The target is an ATP-dependent zinc protease from Myxococcia, possibly a single domain of it.

Target sequence: MAPVKGHRTPVVIGWTEYVDLPDWGVRRLRAKVDTGARSSALHVENIREFPRGIVRFDVVLHRVKRDQRVHVRAHVKRRSRVRSSNGELSHRLVVETTLRLGGVEKPIEVGLVDRAKMIHRMLLGRAALAGPFLVDVDHRMLQSKRRRQQLRRTKQGGRRSRPTRSEAKPSEGRNPSASE

Starting nanobody, numbered sequentially along the chain: QVQLQESGGGLVQAGGSLRLSCAASGGSGILLRLAWFRQAPGKAREFAAGINTFRGKTDYEDSVKGRFTISRDNAKNTMYLQMNSLKPEDTAVYYCAAVSVGLSYDGFRVEDFDYWGKGTQVTVSS

All structures and binding outcomes here are computed, and none is measured in an assay.

## Round 1

For I51T+G102N+R109W, the verdict is a predicted loss. The binder's Gly102, in CDR3, makes backbone hydrogen bonds with target His71 and Arg73, while its Ile51 and Arg109 contribute little contact. The variant has no reliable pose. Asparagine may crowd the backbone pairing, but the three replacements cannot be separated.

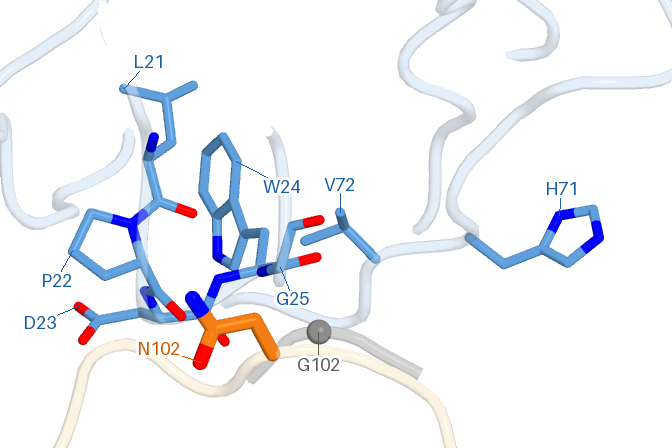
G102N, overlaid on the parent pose near target His71 and Val72, with the old side chain gray, the new one orange and target residues blue. Dashes in these pictures mark polar contacts in a single prediction; the text follows the consensus of the predictions, so the two can differ.

## Round 2

Within the binder, F54L decreases predicted affinity. Phe54, in CDR2, lies against target Pro22, Gly25, Arg27 and Arg100. With leucine the complex cannot be placed confidently, suggesting that a shorter, branched side chain covers this patch poorly.

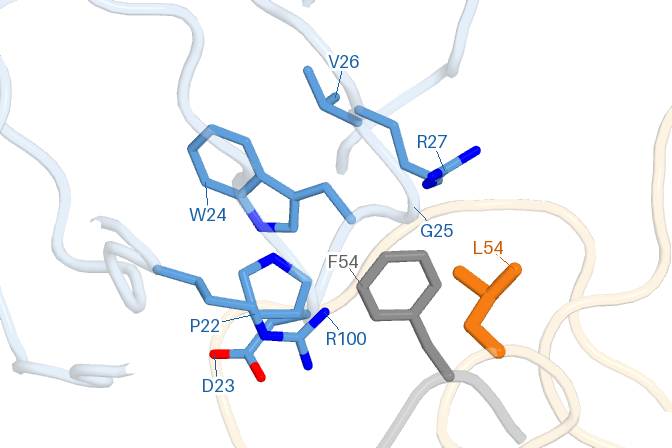
F54L near target Pro22, Gly25, Arg27 and Arg100.

## Round 3

With F54L+V101I+L103F in place, predicted binding falls. In the parent sequence, Val101 rests on target His71 and Arg73, while Leu103 leans on Arg73 and hydrogen-bonds to target Trp24 through its backbone. The pose is uncertain, and enlarging both CDR3 residues fails to rescue F54L.

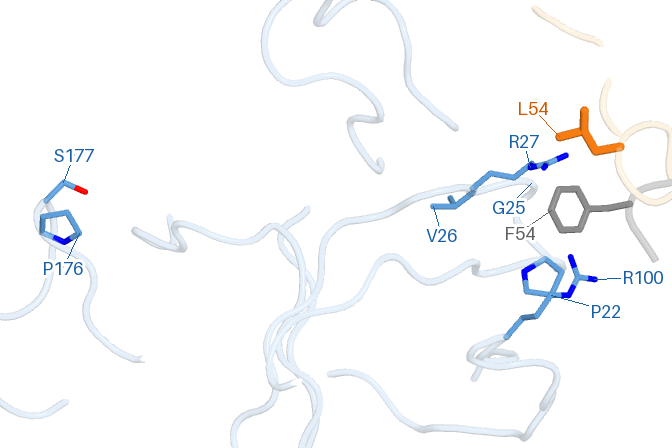
F54L near target Pro22, Gly25 and Arg27.

## Round 4

L32H+T53L+D114E comes out as a predicted loss. The binder's Leu32, in CDR1, touches target Trp24, its Asp114 forms a salt bridge with target Arg73, and its Thr53 has no steady contact. No dependable pose emerges. Histidine adds polarity and glutamate lengthens the acid, and either might disturb the fit.

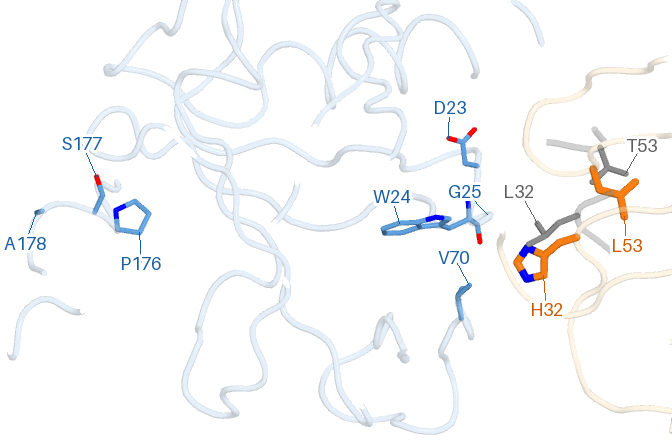
L32H+T53L near target Asp23, Trp24 and Val70.

## Round 5

The F54Y+V101N change lowers predicted affinity and leaves the pose unresolved. Both replacements add polar groups where the binder makes nonpolar contact, one by target Pro22 and Gly25, the other by His71 and Arg73. Burying those groups may be costly.

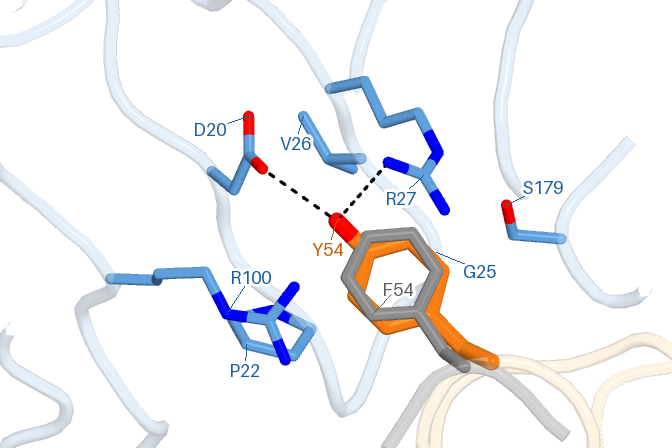
F54Y near target Pro22, Gly25 and Arg27.

## Round 6

With L32F+F54I+L103Y, modelled binding drops. All three binder positions touch the target's Pro22 to Gly25 stretch in the parent sequence. Isoleucine removes the ring at 54, as leucine does, but without a trustworthy pose no single replacement can be blamed.

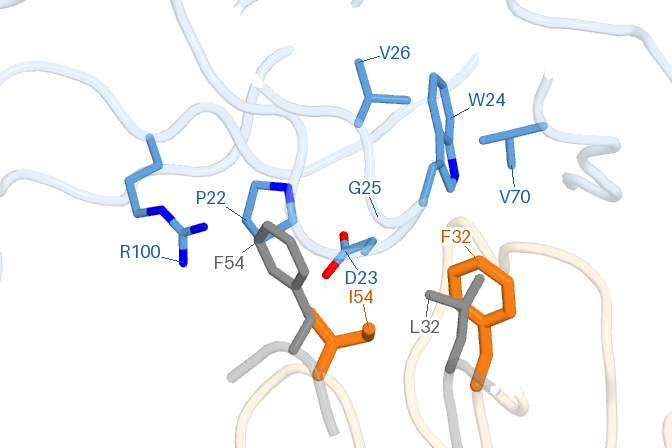
F54I+L32F near target Pro22, Trp24 and Val70.

## Round 7

The verdict on I30V+S104P is a predicted loss, with no settled pose. The binder's Ile30 has no steady contact, but its Ser104 pairs with the backbone of target Arg73, touches Ala74 and hydrogen-bonds to the His75 backbone. Proline lacks both an amide hydrogen and a hydroxyl, so it plausibly disrupts this network.

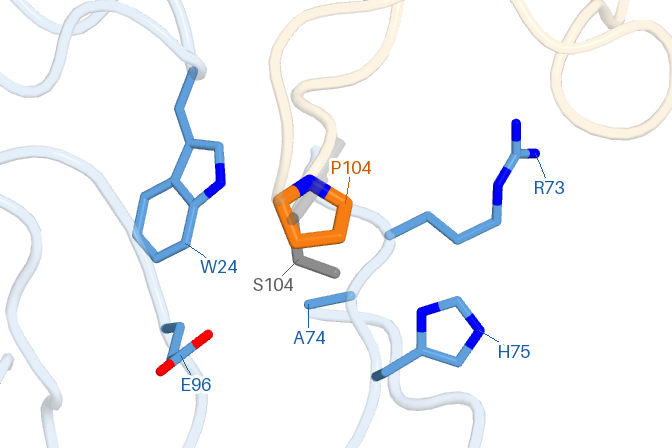
S104P near target Arg73, Ala74 and His75.

## Round 8

L103Y+D112G decreases computed affinity, and the binder's placement becomes uncertain. Its Leu103 and Asp112 both engage target Arg73, by packing and by a backbone hydrogen bond respectively. Tyrosine may be too bulky, or glycine may loosen CDR3.

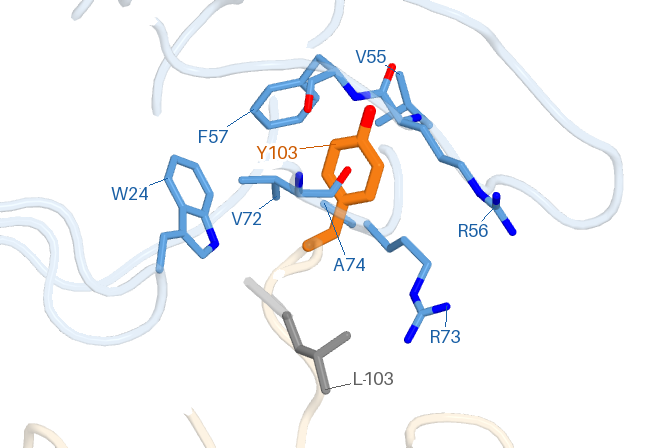
L103Y, overlaid on the parent pose near target Trp24 and Arg73.

## Round 9

With I30W+R55N+V101Q in place, predicted binding weakens and no convincing pose remains. The binder's Arg55, in CDR2, forms salt bridges with target Asp23 and Glu105, hydrogen-bonds to Thr98 and touches Pro22. Short, neutral asparagine cannot make those bridges, a likely cost, though the other replacements may contribute.

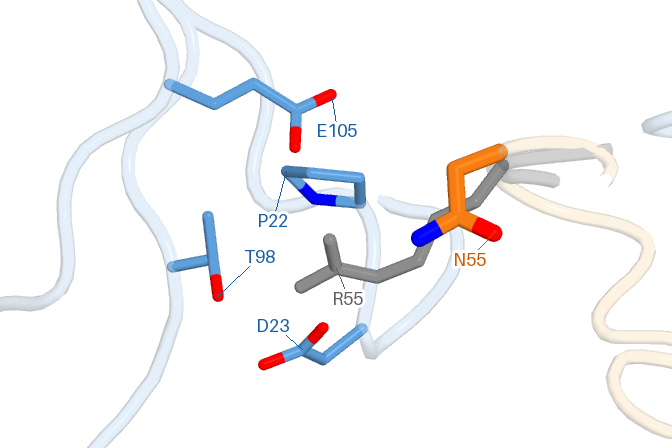
R55N, overlaid on the parent pose near target Asp23, Thr98 and Glu105.

## Round 10

I51R+F54Q+D114L registers a predicted loss. It puts a charge at binder position 51, trades the Phe54 ring for a polar amide and removes the acid paired with target Arg73. Any of these could explain the poorly defined pose.

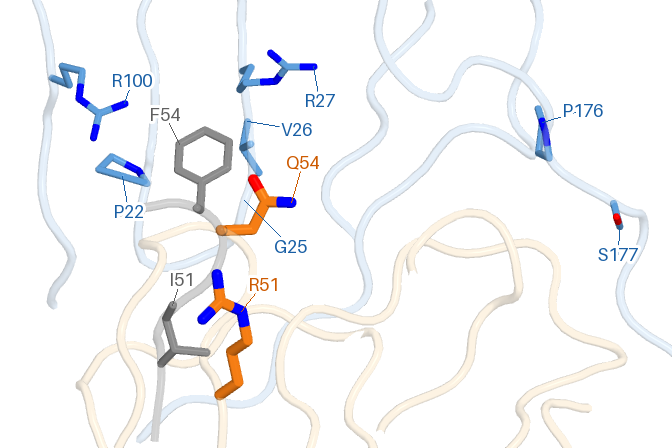
F54Q+I51R near target Pro22, Arg27 and Arg100.

## Round 11

V101T leaves predicted affinity about the same. Threonine rests on target Val72 and Arg73, where valine rests on His71 and Arg73, and the binder's Asp114 loses its salt bridge. The similar shape probably explains the tolerance, and the bridge appears dispensable here. The parent sequence keeps valine.

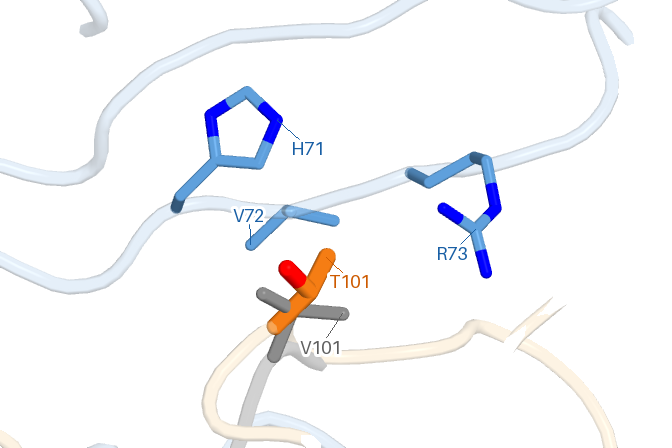
V101T near target His71, Val72 and Arg73.

## Round 12

With G102P+D112N, modelled binding declines and the pose is unreliable. Proline removes the amide hydrogen at binder position 102, whose backbone pairs with target His71 and Arg73. That is a plausible cause, though Asn112 also removes a negative charge near Arg73.

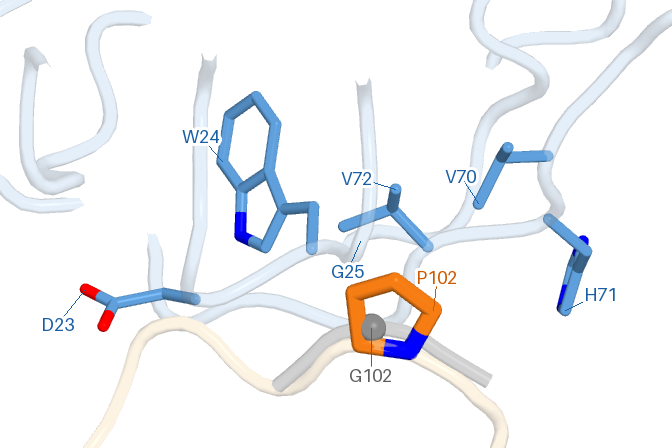
G102P near target Trp24, His71 and Val72.

## Round 13

For R33N+Y105Q+D106S, the verdict is a large predicted gain. None of the three original residues contacts the target steadily. Now Gln105 hydrogen-bonds to target Thr98, Ser106 grazes His75, and Asn33 still has no steady partner.

The pose shifts: the binder's Asn52 gains a hydrogen bond to the target Asp23 backbone, and its Ser104 moves its packing from target Ala74 to His75. Smaller, neutral side chains may let the loops settle better, but credit belongs to the set, which enters the parent sequence.

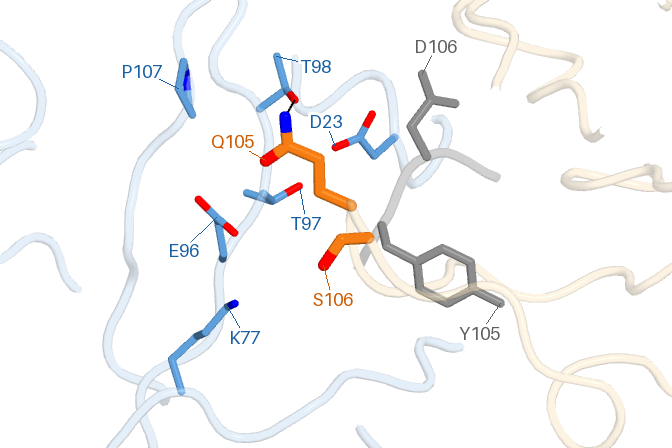
Y105Q+D106S near target Glu96, Thr97 and Thr98.

## Round 14

G102D+Q105F+D114T sharply decreases predicted affinity, leaving no credible pose. Aspartate may crowd the binder's backbone pairing at 102, phenylalanine cannot keep Gln105's hydrogen bond to target Thr98, and threonine cannot form a salt bridge with target Arg73.

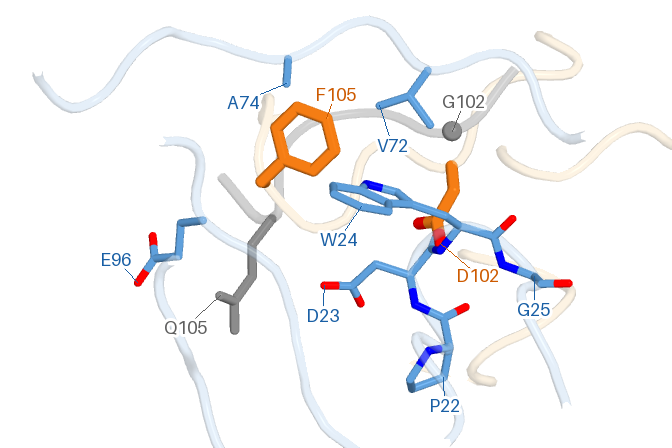
G102D+Q105F, overlaid on the parent pose near target Trp24, Val72 and Glu96.

## Round 15

With L32F+E111D in place, predicted binding rises. Leu32 now only brushes target Trp24, Gly25 and Val70, whereas Phe32 sits against Trp24 and Val70. Position 111 stays peripheral, with aspartate grazing target Arg52 as well as Arg73.

The binder's Phe54 trades target Pro22 and Arg27 for Trp24, its Arg55 adds packing against Asp23, and its Ser104 loses the backbone bond to Arg73. Fuller hydrophobic contact by Phe32 is the likelier explanation, although it is not isolated. Both replacements carry forward.

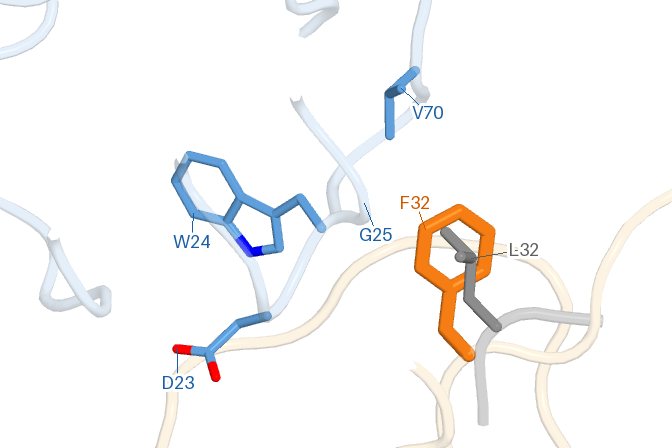
L32F near target Trp24, Gly25 and Val70.

## Round 16

F54Y+D112S brings a large predicted loss, with no reliable placement. In the parent sequence, Phe54 covers target Trp24 and Gly25, and Asp112 hydrogen-bonds to target His75 as well as Arg73. The added hydroxyl at 54 may fit poorly, and serine may be too short to reach His75.

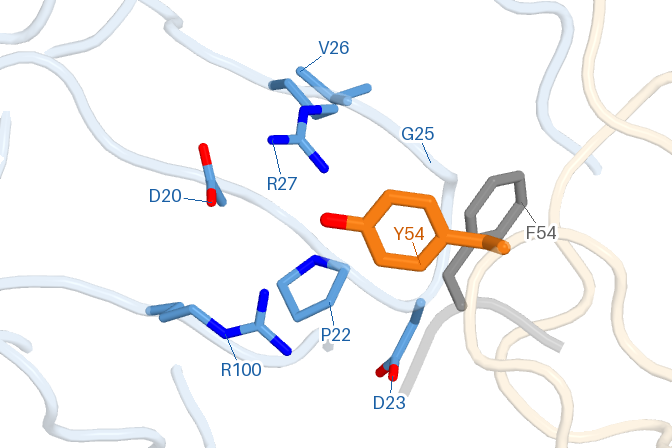
F54Y near target Pro22, Asp23 and Gly25.

## Round 17

The F54K+D112Y+D114Q change greatly lowers computed affinity, and the pose is again uncertain. It puts a positive charge beside target Trp24 and removes two binder acids near target Arg73, so both contact regions may suffer.

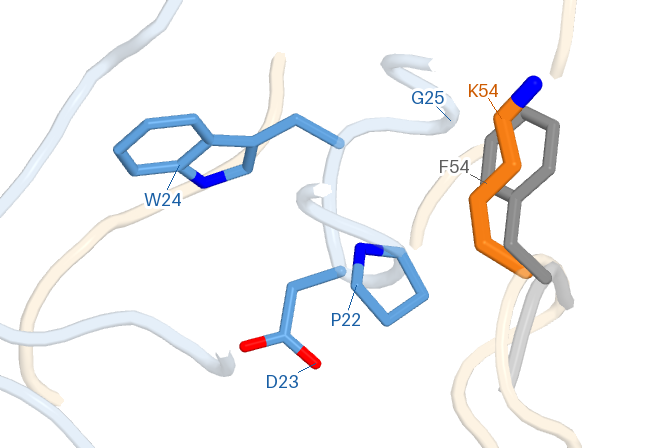
F54K, overlaid on the parent pose near target Trp24 and Gly25.

## Round 18

With F54M, predicted binding improves, and the replacement is kept. Methionine lies against target Trp24 and Gly25, just as phenylalanine does, so the contacts do not explain the gain. Its flexible, unbranched chain may follow this surface more closely.

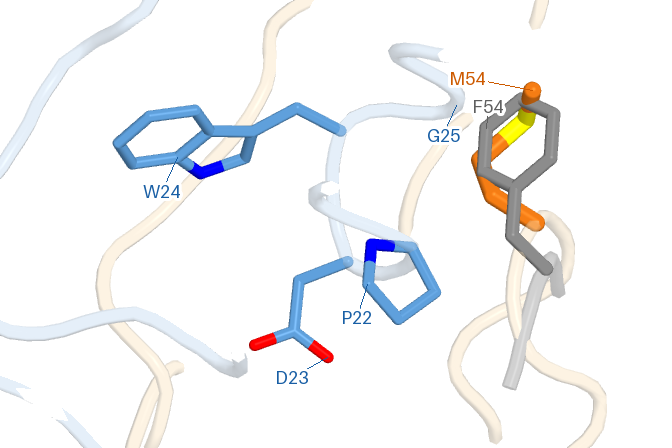
F54M near target Trp24 and Gly25.

## What the predictions favor

The best design carries L32F+R33N+F54M+Y105Q+D106S+E111D. It has a confidently modelled interface and is predicted to bind far better than the start.

Final sequence: QVQLQESGGGLVQAGGSLRLSCAASGGSGILFNLAWFRQAPGKAREFAAGINTMRGKTDYEDSVKGRFTISRDNAKNTMYLQMNSLKPEDTAVYYCAAVSVGLSQSGFRVDDFDYWGKGTQVTVSS

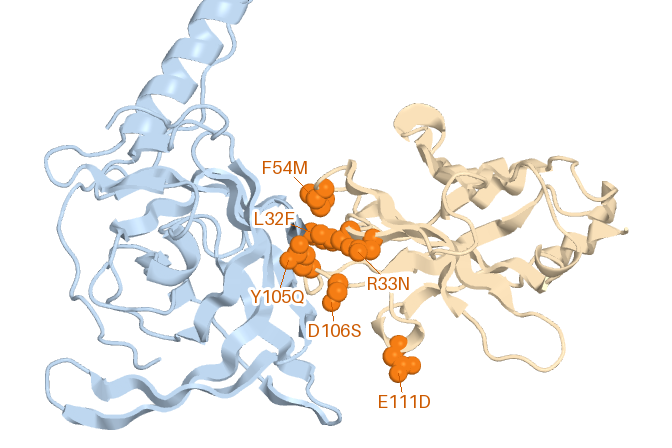
The final complex, with the target pale blue, the binder pale orange and side chains that differ from the start as orange spheres.

Around the target's helical Trp24, the predictions favor hydrophobic cover: binder Phe32 against Trp24 and Val70, and Met54 against Trp24 and Gly25. Methionine is the only replacement that improves the design on its own. Variants with branched, polar or charged residues at 54 all fare worse, although only leucine is tried alone, on the starting sequence. Nearby, the binder's Arg55 supplies a long, positive side chain for target Asp23 and Glu105, and its Asn52 bonds to the Asp23 backbone.

Along the target strand from His71 to His75, the predictions favor valine or threonine at binder position 101, glycine at 102 for backbone pairing, leucine at 103 and serine at 104. The binder's Asp112 and Asp114 engage target Arg73, while Asp112 and Arg109 hydrogen-bond to His75. Neutral polar residues at 33, 105 and 106 help as a set, though none holds a steady contact in the final model.

The predictions argue against proline at binder positions 102 or 104, any side chain at 102, aromatics at 103, and losing Arg55 or Asp112. These cautions all come from combined replacements without dependable poses, so each remains provisional.